Reading a Binding Site: Substitutions in a Helical Minibinder Against an MbtH Family Protein

A tryptophan on a strand is the landmark of this site, with a second tryptophan, a run of nonpolar residues and a few acidic ones around it. The target is an MbtH family protein from Inquilinus limosus; such proteins are small partners of the enzymes that build nonribosomal peptides. Everything said here about structure and binding is computed, not measured.

Target sequence: MVERDVTSVFDNPEGRFHVLINGEGQHSLWPAFIPVPDGWTPVLRDAARPDCQHHIDTHWTDLRPKSLAGC
Starting binder sequence: MSLEELRRRKLRELRRYHMELSRRVMREVDRVDSLEEAKRILRRAVREFERRARRSVDPEFFREVMRAFGGNFGLLLIIIEYLFRNR

Predicted complex (target, then binder):
């Protein structure tokens, strides 16, 4: 059987990703081979997806603007 | 449990759900031949996320959740468009 590479971008075990953050503190996972779009900045670069997910899980814990977090 | 603690728990659950949805979207997108079909797949997933979020959190937090994850779904669209252009 010919094995075709149908592994999706997020399921690729060899996939490399960035964690991006925008001006509102939103975080996202981003494939490293795609140019980073305007308005987003890498805060973790070129890592495996589990490392990126861990970063997001530990750093994006509150959706509120910082000015409202202490209310 | 405080409202803040409850909202944080729900946020973790929704973030995991969003990742699961994003993985499913990309698997389905890989199987279709047109960008228009891919966009329909994404739109359906956004509606699924909205329904889950609406049931999961209080109305005030729901609006914050949709604002936050709207950006993430926007990025997913950019990924999809890039992959179709570079096929």
């Amino acid at each position: 059987m010919v094995e075709r590479d149908v592994t999706s971008v997020f399921d690729n075990p060899e996939g490399r990703f960035h964690v991006l953050i925008n001006g509102e503190g939103q975080h996202s996972l981003w494939p490293a081979f795609i140019p980073v779009p305007d308005g987003w900045t890498p805060v973790l670069r070129d890592a495996a997806r589990p490392d990126c997910q861990h970063h997001i899980d530990t750093h994006w814990t509150d959706l509120r603007p910082k000015s409202l977090a202490g209310c | 449990m405080s409202l803040e603690e409850l909202r944080r728990r729900k946020l973790r659950e929704l973030r995991r759900y969003h990742m699961e949805l994003s993985r499913r979207v990309m698997r389905e997108v890989d199987r279709v031949d047109s960008l228009e079909e891919a966009k329909r797949i994404l739109r359906r997933a956004v509606r699924e996320f909205e329904r889950r979020a609406r049931r999961s959190v209080d109305p005030e937090f729901f609006r914050e959740v949709m604002r936050a994850f709207g950006g993430n779904f926007g990025l997913l669209l950019i990924i999809i468009e890039y992959l179709f252009r570079n096929r």

The landmark is target Trp30. The 87-residue binder meets the site with its helices 1 and 3. In the starting model, binder Leu75, Ile78 and Ile79 lie against Trp30, and Leu75 also touches target Trp40. Binder Tyr82 and Leu83 meet the target's Phe33 region, while binder Phe61 and Val65 contact target Leu63. On helix 1, binder Arg15 pairs with target Asp57, and binder Arg23 and Arg27 pair with target Asp11.

Each candidate below changes the working design, meaning the best predicted binder so far. Try to guess each outcome before reading the answer.

1. What happens with L11I + N72G + L75I? In the starting design, Leu11 on helix 1 touches target Thr61 and Leu63. On helix 3, Asn72 hydrogen-bonds to target Ser28, and Leu75 rests on target Trp30 and Trp40.
Prediction: the candidate is a far poorer predicted binder, so the starting design remains the working design. Ile75 keeps both tryptophans and adds Ser28, but Ile11 keeps only Leu63 and Gly72 has no steady contact. Glycine has no side chain to replace the lost hydrogen bond, which may be part of the cost.

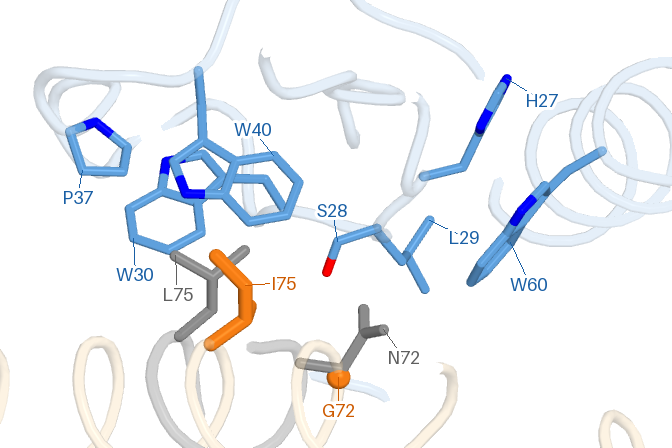
L75I + N72G beside target Ser28, Trp30 and Trp40, with the old side chains gray, the new ones orange and the target's residues blue. Here and below, any dashes link polar atoms that lie close in one sampled model; the text counts only contacts that most of the models share.

2. How does R23K + E64L fare? Arg23 on helix 1 forms a salt bridge with target Asp11 but also sits near the like charge of target Arg49. Glu64 on helix 3 makes only slight contact with target Leu63 and Arg64.
Prediction: this is a better predicted binder, and both substitutions enter the working design. Lys23 loses the salt bridge and stays near Arg49, while Leu64 now rests on target Leu63 and Pro65. A nonpolar side chain probably suits those two neighbors better than a charged one, though the pair is not tested separately.

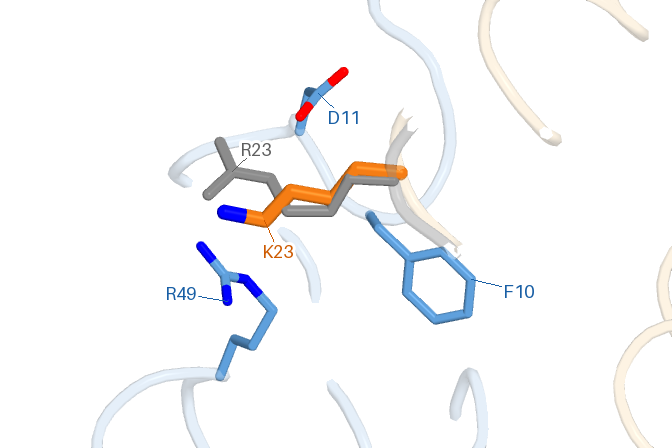
R23K near target Phe10, Asp11 and Arg49.

3. Can the site accept R27E + A68Y + L75E? Arg27 pairs with target Asp11, Ala68 touches target Gln26 and Trp60, and Leu75 covers target Trp30 and Trp40.
Prediction: the three together are predicted to be very harmful, and the working design is unchanged. The model gives no reliable placement, so there are no new contacts to read. Glu27 would bring a negative charge toward Asp11, a likely source of repulsion.

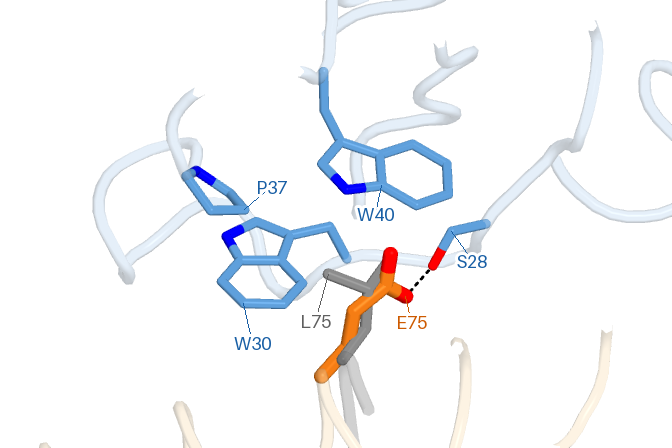
L75E near target Ser28, Trp30, Pro37 and Trp40.

4. What does L64I + Y82N do? Leu64 touches target Leu63 and Pro65. Tyr82, late in helix 3, contacts target Phe33, Ile34 and Pro35.
Prediction: binding is expected to be far poorer, and neither substitution is kept. Ile64 still meets Leu63 but exchanges Pro65 for Arg64, and Asn82 retains only Ile34. Asparagine is smaller and more polar than tyrosine, so it probably covers this nonpolar patch less well.

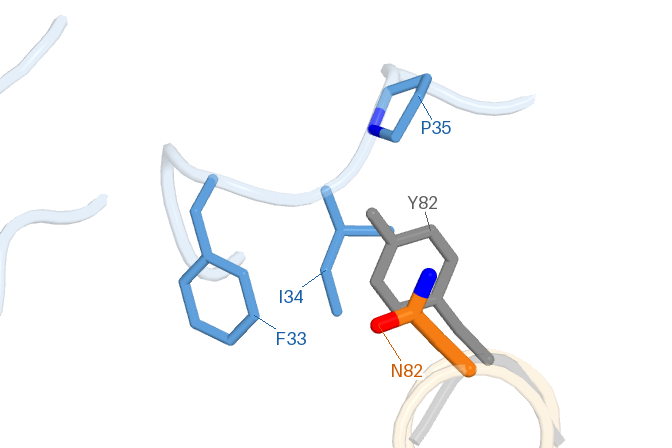
Y82N near target Phe33, Ile34 and Pro35.

5. Does more aromatic bulk help, as in F61W + L75F? Phe61 on helix 3 rests on target Leu63, and Leu75 on target Trp30 and Trp40.
Prediction: the candidate is a far poorer predicted binder, and the working design stands. With no dependable pose, the contacts cannot explain why; the added size may simply fit badly.

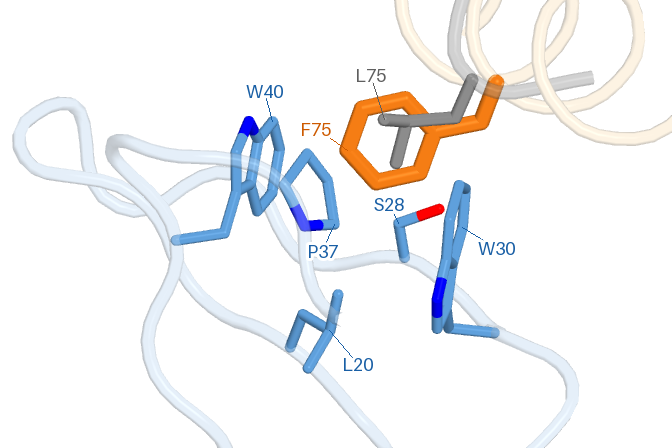
L75F near target Leu20, Ser28, Trp30, Pro37 and Trp40.

6. What of L76F + Y82N + L83F? Leu76 touches target Phe10, Tyr82 covers target Phe33, Ile34 and Pro35, and Leu83 touches target Phe33.
Prediction: taken together, these are predicted to be very harmful, and none is carried forward. Phe76 still meets Phe10, but Asn82 only grazes Ile34, and Phe83 contacts target Val6 instead of Phe33. The lost aromatic surface at position 82 is a plausible contributor.

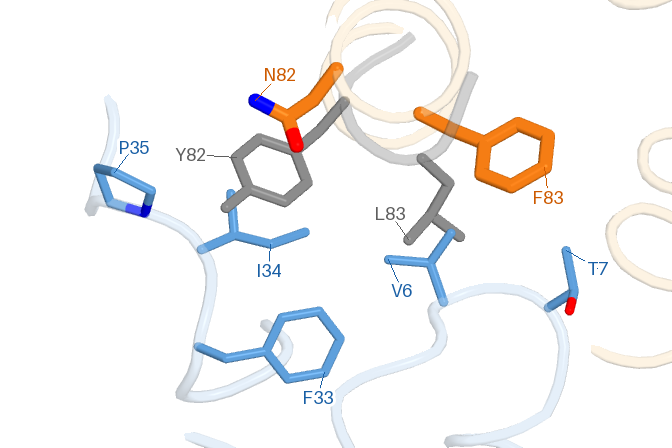
Y82N + L83F near target Val6, Thr7, Phe33, Ile34 and Pro35.

7. Is F61G + Y82H tolerated? Phe61 rests on target Leu63, and Tyr82 on target Phe33, Ile34 and Pro35.
Prediction: this is a plainly poorer predicted binder, though the drop is smaller than in the previous candidate. The working design is retained. Gly61 leaves little contact with Leu63, and His82 holds only Ile34. Both replacements are smaller, so reduced nonpolar contact is a reasonable explanation.

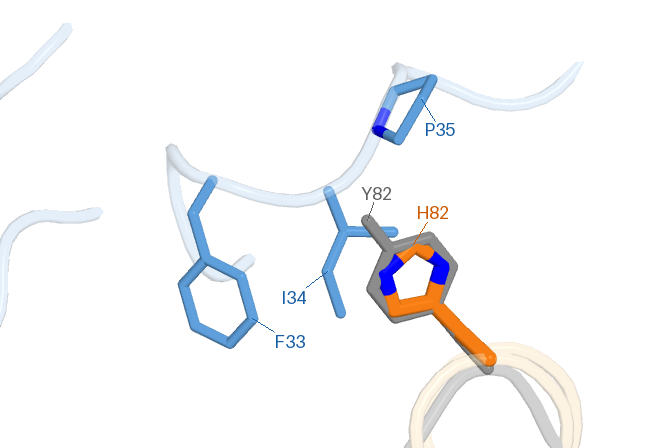
Y82H near target Phe33, Ile34 and Pro35.

8. What follows from R8D + D30Y + I79M? Arg8 makes slight contact with target Thr61. Asp30, at the far end of helix 1, hydrogen-bonds to target Ser8. Ile79 on helix 3 touches target Trp30, Pro31 and Ile34.
Prediction: the candidate falls far behind as a predicted binder, and the working design does not change. Asp8 has no steady contact, and Tyr30 meets target Asp5 and Thr7 instead of Ser8. Met79 keeps all three of its neighbors and adds Phe10, so its own contacts do not account for the result.

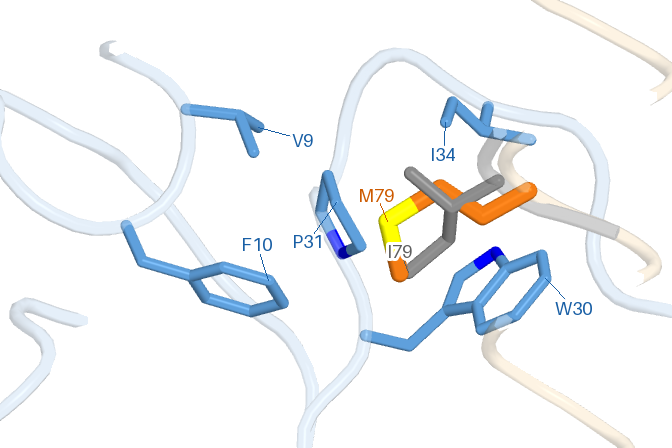
I79M near target Val9, Phe10, Trp30, Pro31 and Ile34.

9. How much depends on charge in R15E + R67Q? Arg15 on helix 1 forms a salt bridge with target Asp57 and hydrogen-bonds to the backbone of target Trp60. Arg67 on helix 3 only grazes target Gln26.
Prediction: binding is expected to be far poorer, and both substitutions are dropped. Gln67 grazes Gln26 much as before, whereas Glu15 now sits near Asp57 with the same charge. Repulsion there is the likely problem.

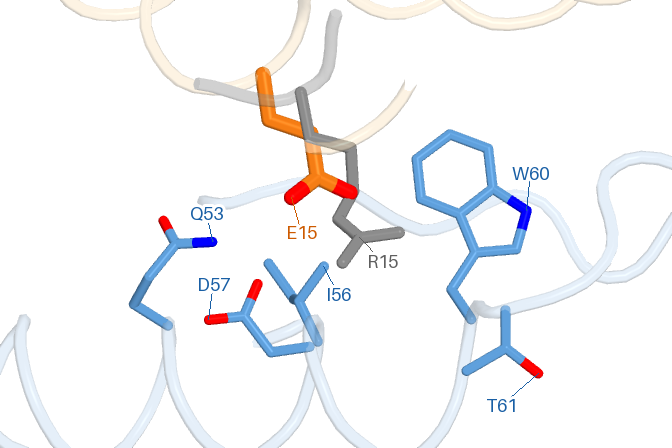
R15E near target Gln53, Ile56, Asp57, Trp60 and Thr61.

10. What about K23E + L75Y + L83P? Lys23 lies near the like charge of target Arg49, Leu75 touches target Trp30 and Trp40, and Leu83 touches target Phe33.
Prediction: the trio is predicted to be very harmful, leaving the working design in place. The complex is not placed reliably, so the contacts give no explanation. Tyrosine's greater size and polarity may suit position 75 poorly.

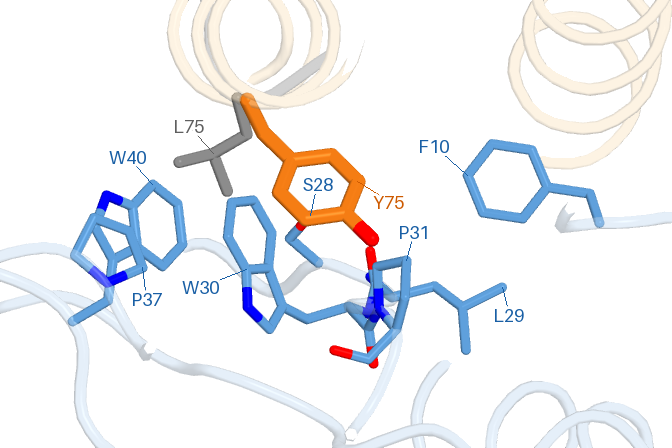
L75Y, laid onto the earlier design's pose, near target Phe10, Trp30, Pro31 and Trp40.

11. Can L64F + I79Q hold the same surface? Leu64 touches target Leu63 and Pro65, and Ile79 touches target Trp30, Pro31 and Ile34.
Prediction: no, this is a far poorer predicted binder, and the working design remains. Again there is no trustworthy pose to inspect. Glutamine would put a polar group among nonpolar neighbors, a likely but unproven cause.

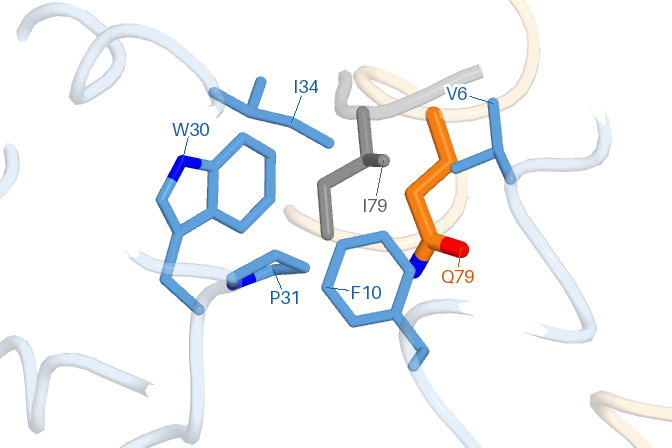
I79Q near target Val6, Phe10, Trp30, Pro31 and Ile34.

12. What changes with E4R + M19F? Glu4, near the start of helix 1, has no steady contact with the target. Met19, farther along that helix, touches target Leu29.
Prediction: the candidate is a better predicted binder, and both substitutions join the working design. Arg4 still has no steady contact, while Phe19 reaches target Phe10, Leu29 and Arg49. The larger aromatic side chain probably contributes, although the two changes are never separated.

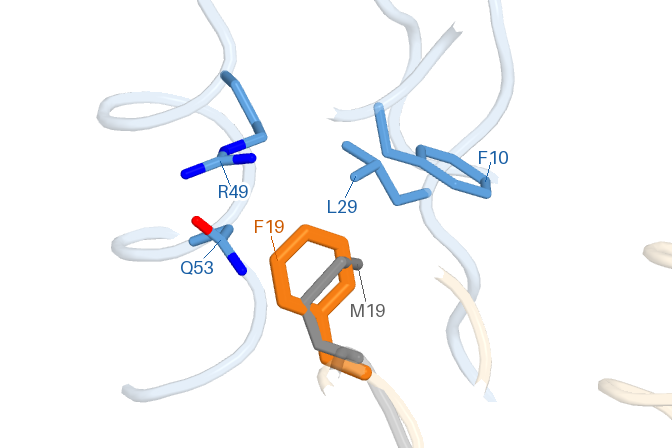
M19F near target Phe10, Leu29, Arg49 and Gln53.

13. What is the effect of K23R + G71T + N72Q? Lys23 sits near target Arg49 with like charge. On helix 3, Gly71 makes slight contact with target Trp40, and Asn72 hydrogen-bonds to the backbone of target His27.
Prediction: together they are predicted to be helpful, and all three are carried forward. Arg23 restores the salt bridge with target Asp11, Thr71 touches target Gln26 and Trp40, and Gln72 keeps the bond to the His27 backbone. The regained charge pair and Thr71's added contact may both help, but nothing isolates either.

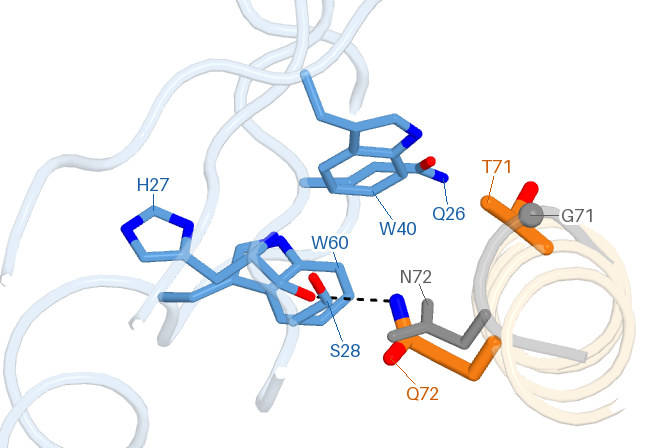
G71T + N72Q near target Gln26, His27, Ser28, Trp40 and Trp60.

14. Does D30S + L75S + I79M suit the site? Asp30 hydrogen-bonds to target Ser8, Leu75 touches target Trp30 and Trp40, and Ile79 touches target Trp30, Pro31 and Ile34.
Prediction: it is a far poorer predicted binder, and the working design is untouched. Ser30 only grazes target Thr7. Ser75 gains a hydrogen bond to target Ser28 but loses Trp40, and Met79 gives up Ile34 while reaching Phe10. Small, polar serine is probably a weak substitute for leucine beside the tryptophans.

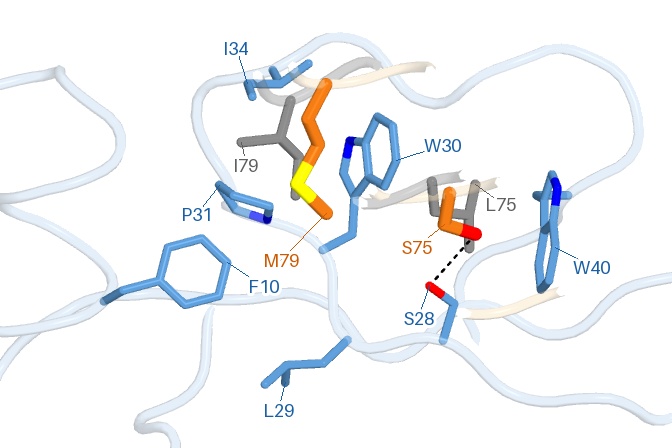
L75S + I79M near target Phe10, Ser28, Trp30, Ile34 and Trp40.

15. What becomes of R15M + F61L + I79D? Arg15 touches target Ile56, pairs with Asp57 and hydrogen-bonds to the backbone of Trp60. Phe61 rests on target Leu63, and Ile79 on target Trp30, Pro31 and Ile34.
Prediction: the combination is predicted to be very harmful, so nothing is carried forward. No reliable pose shows the new contacts. Uncharged methionine cannot form the salt bridge with Asp57, which is one likely loss among several possible ones.

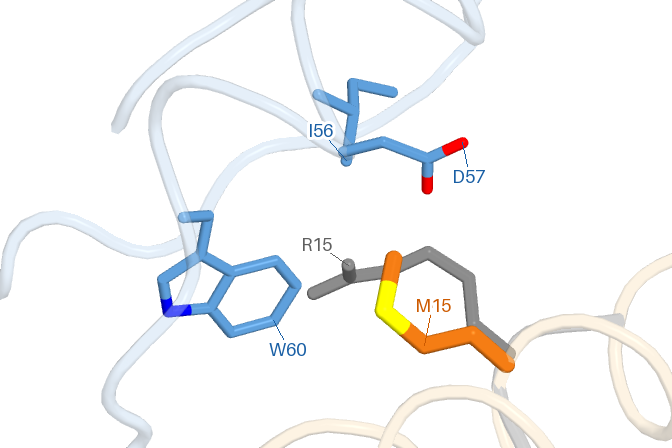
R15M, laid onto the earlier design's pose, near target Ile56, Asp57 and Trp60.

16. Can polar, uncharged side chains serve in R27Q + Y82Q? Arg27 forms a salt bridge with target Asp11, and Tyr82 covers target Phe33, Ile34 and Pro35.
Prediction: binding is expected to be far poorer, and the working design stays. Gln27 still hydrogen-bonds to Asp11 but lacks the positive charge, and Gln82 merely grazes Ile34. Loss of nonpolar cover at position 82 probably matters, with the share of each substitution unknown.

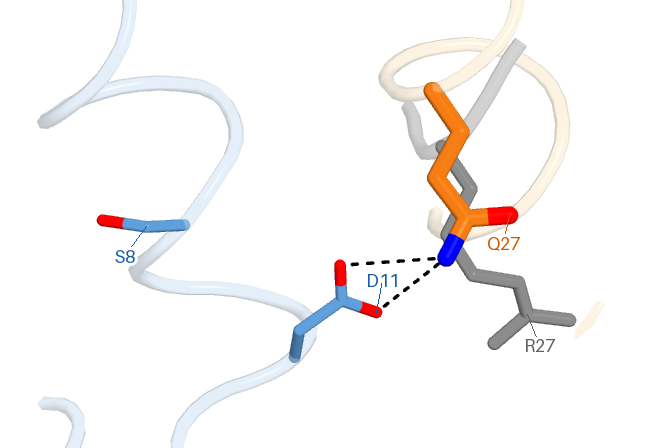
R27Q near target Ser8 and Asp11.

17. What does R52Y + Q72N change? Arg52 on helix 2 has no steady contact with the target. Gln72 hydrogen-bonds to the backbone of target His27.
Prediction: the pair is predicted to be harmless, with binding about the same, and the working design is kept as it is. Tyr52 also has no steady contact, while Asn72 keeps the His27 bond and touches target Ser28. Both side chains are polar and can make that bond, which fits the small effect.

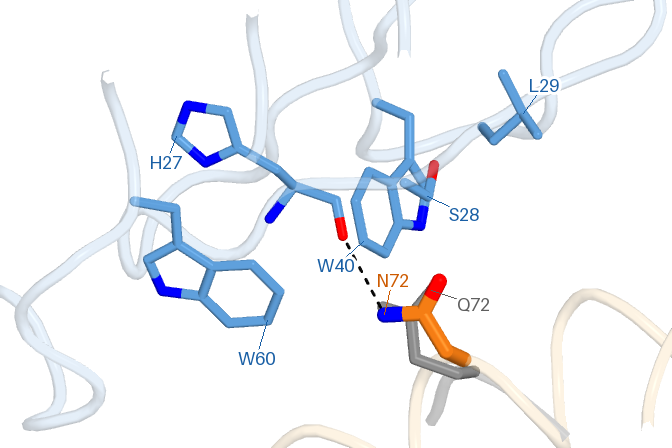
Q72N near target His27, Ser28, Leu29, Trp40 and Trp60.

The best design overall is the working design from candidate 13. It differs from the start by E4R + M19F + E64L + G71T + N72Q, with Arg23 back in place, and is a far better predicted binder than the starting design.

Final binder sequence: MSLRELRRRKLRELRRYHFELSRRVMREVDRVDSLEEAKRILRRAVREFERRARRSVDPEFFRLVMRAFGTQFGLLLIIIEYLFRNR

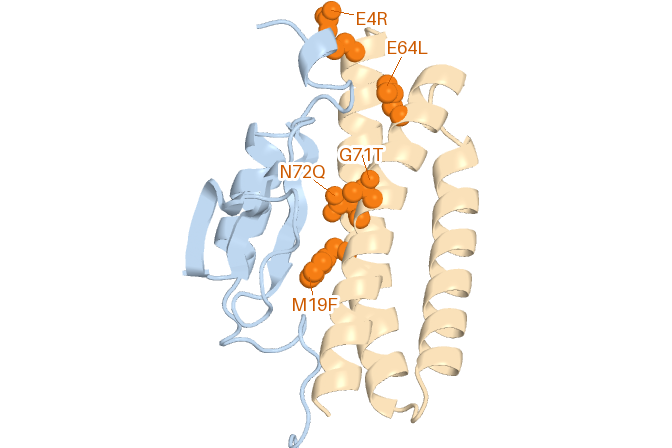
The whole final complex, with the target pale blue, the binder pale orange and the side chains that differ from the start shown as orange spheres.

What does this target want from a binder? The predictions favor a nonpolar face on helix 3. Leucine at position 75 serves target Trp30 and Trp40; isoleucine, phenylalanine, tyrosine, serine and glutamate all appear there only in poorer candidates. Isoleucine at 79 suits Trp30, Pro31 and Ile34, and polar or charged replacements look risky. Methionine does too, though its contacts do not explain why. Tyrosine at 82 covers Phe33, Ile34 and Pro35 more fully than asparagine, histidine or glutamine. Phenylalanine at 61 and leucine at 64 are the favored partners for Leu63. Since these substitutions always come in company, the individual costs remain uncertain.

Helix 1 should offer positive charge to the target's acids: arginine at 15 for Asp57, and at 27 for Asp11. Arginine at 23 also pairs with Asp11, but lysine there appears in one improved candidate, so that need is less certain. Phenylalanine at 19 is favored for its reach to Phe10 and Leu29. At 72, asparagine and glutamine both hold the His27 backbone, while glycine cannot do so through a side chain. The main things to avoid are negative charge facing Asp11 or Asp57, and small or polar side chains where the tryptophans and the Phe33 patch call for nonpolar cover.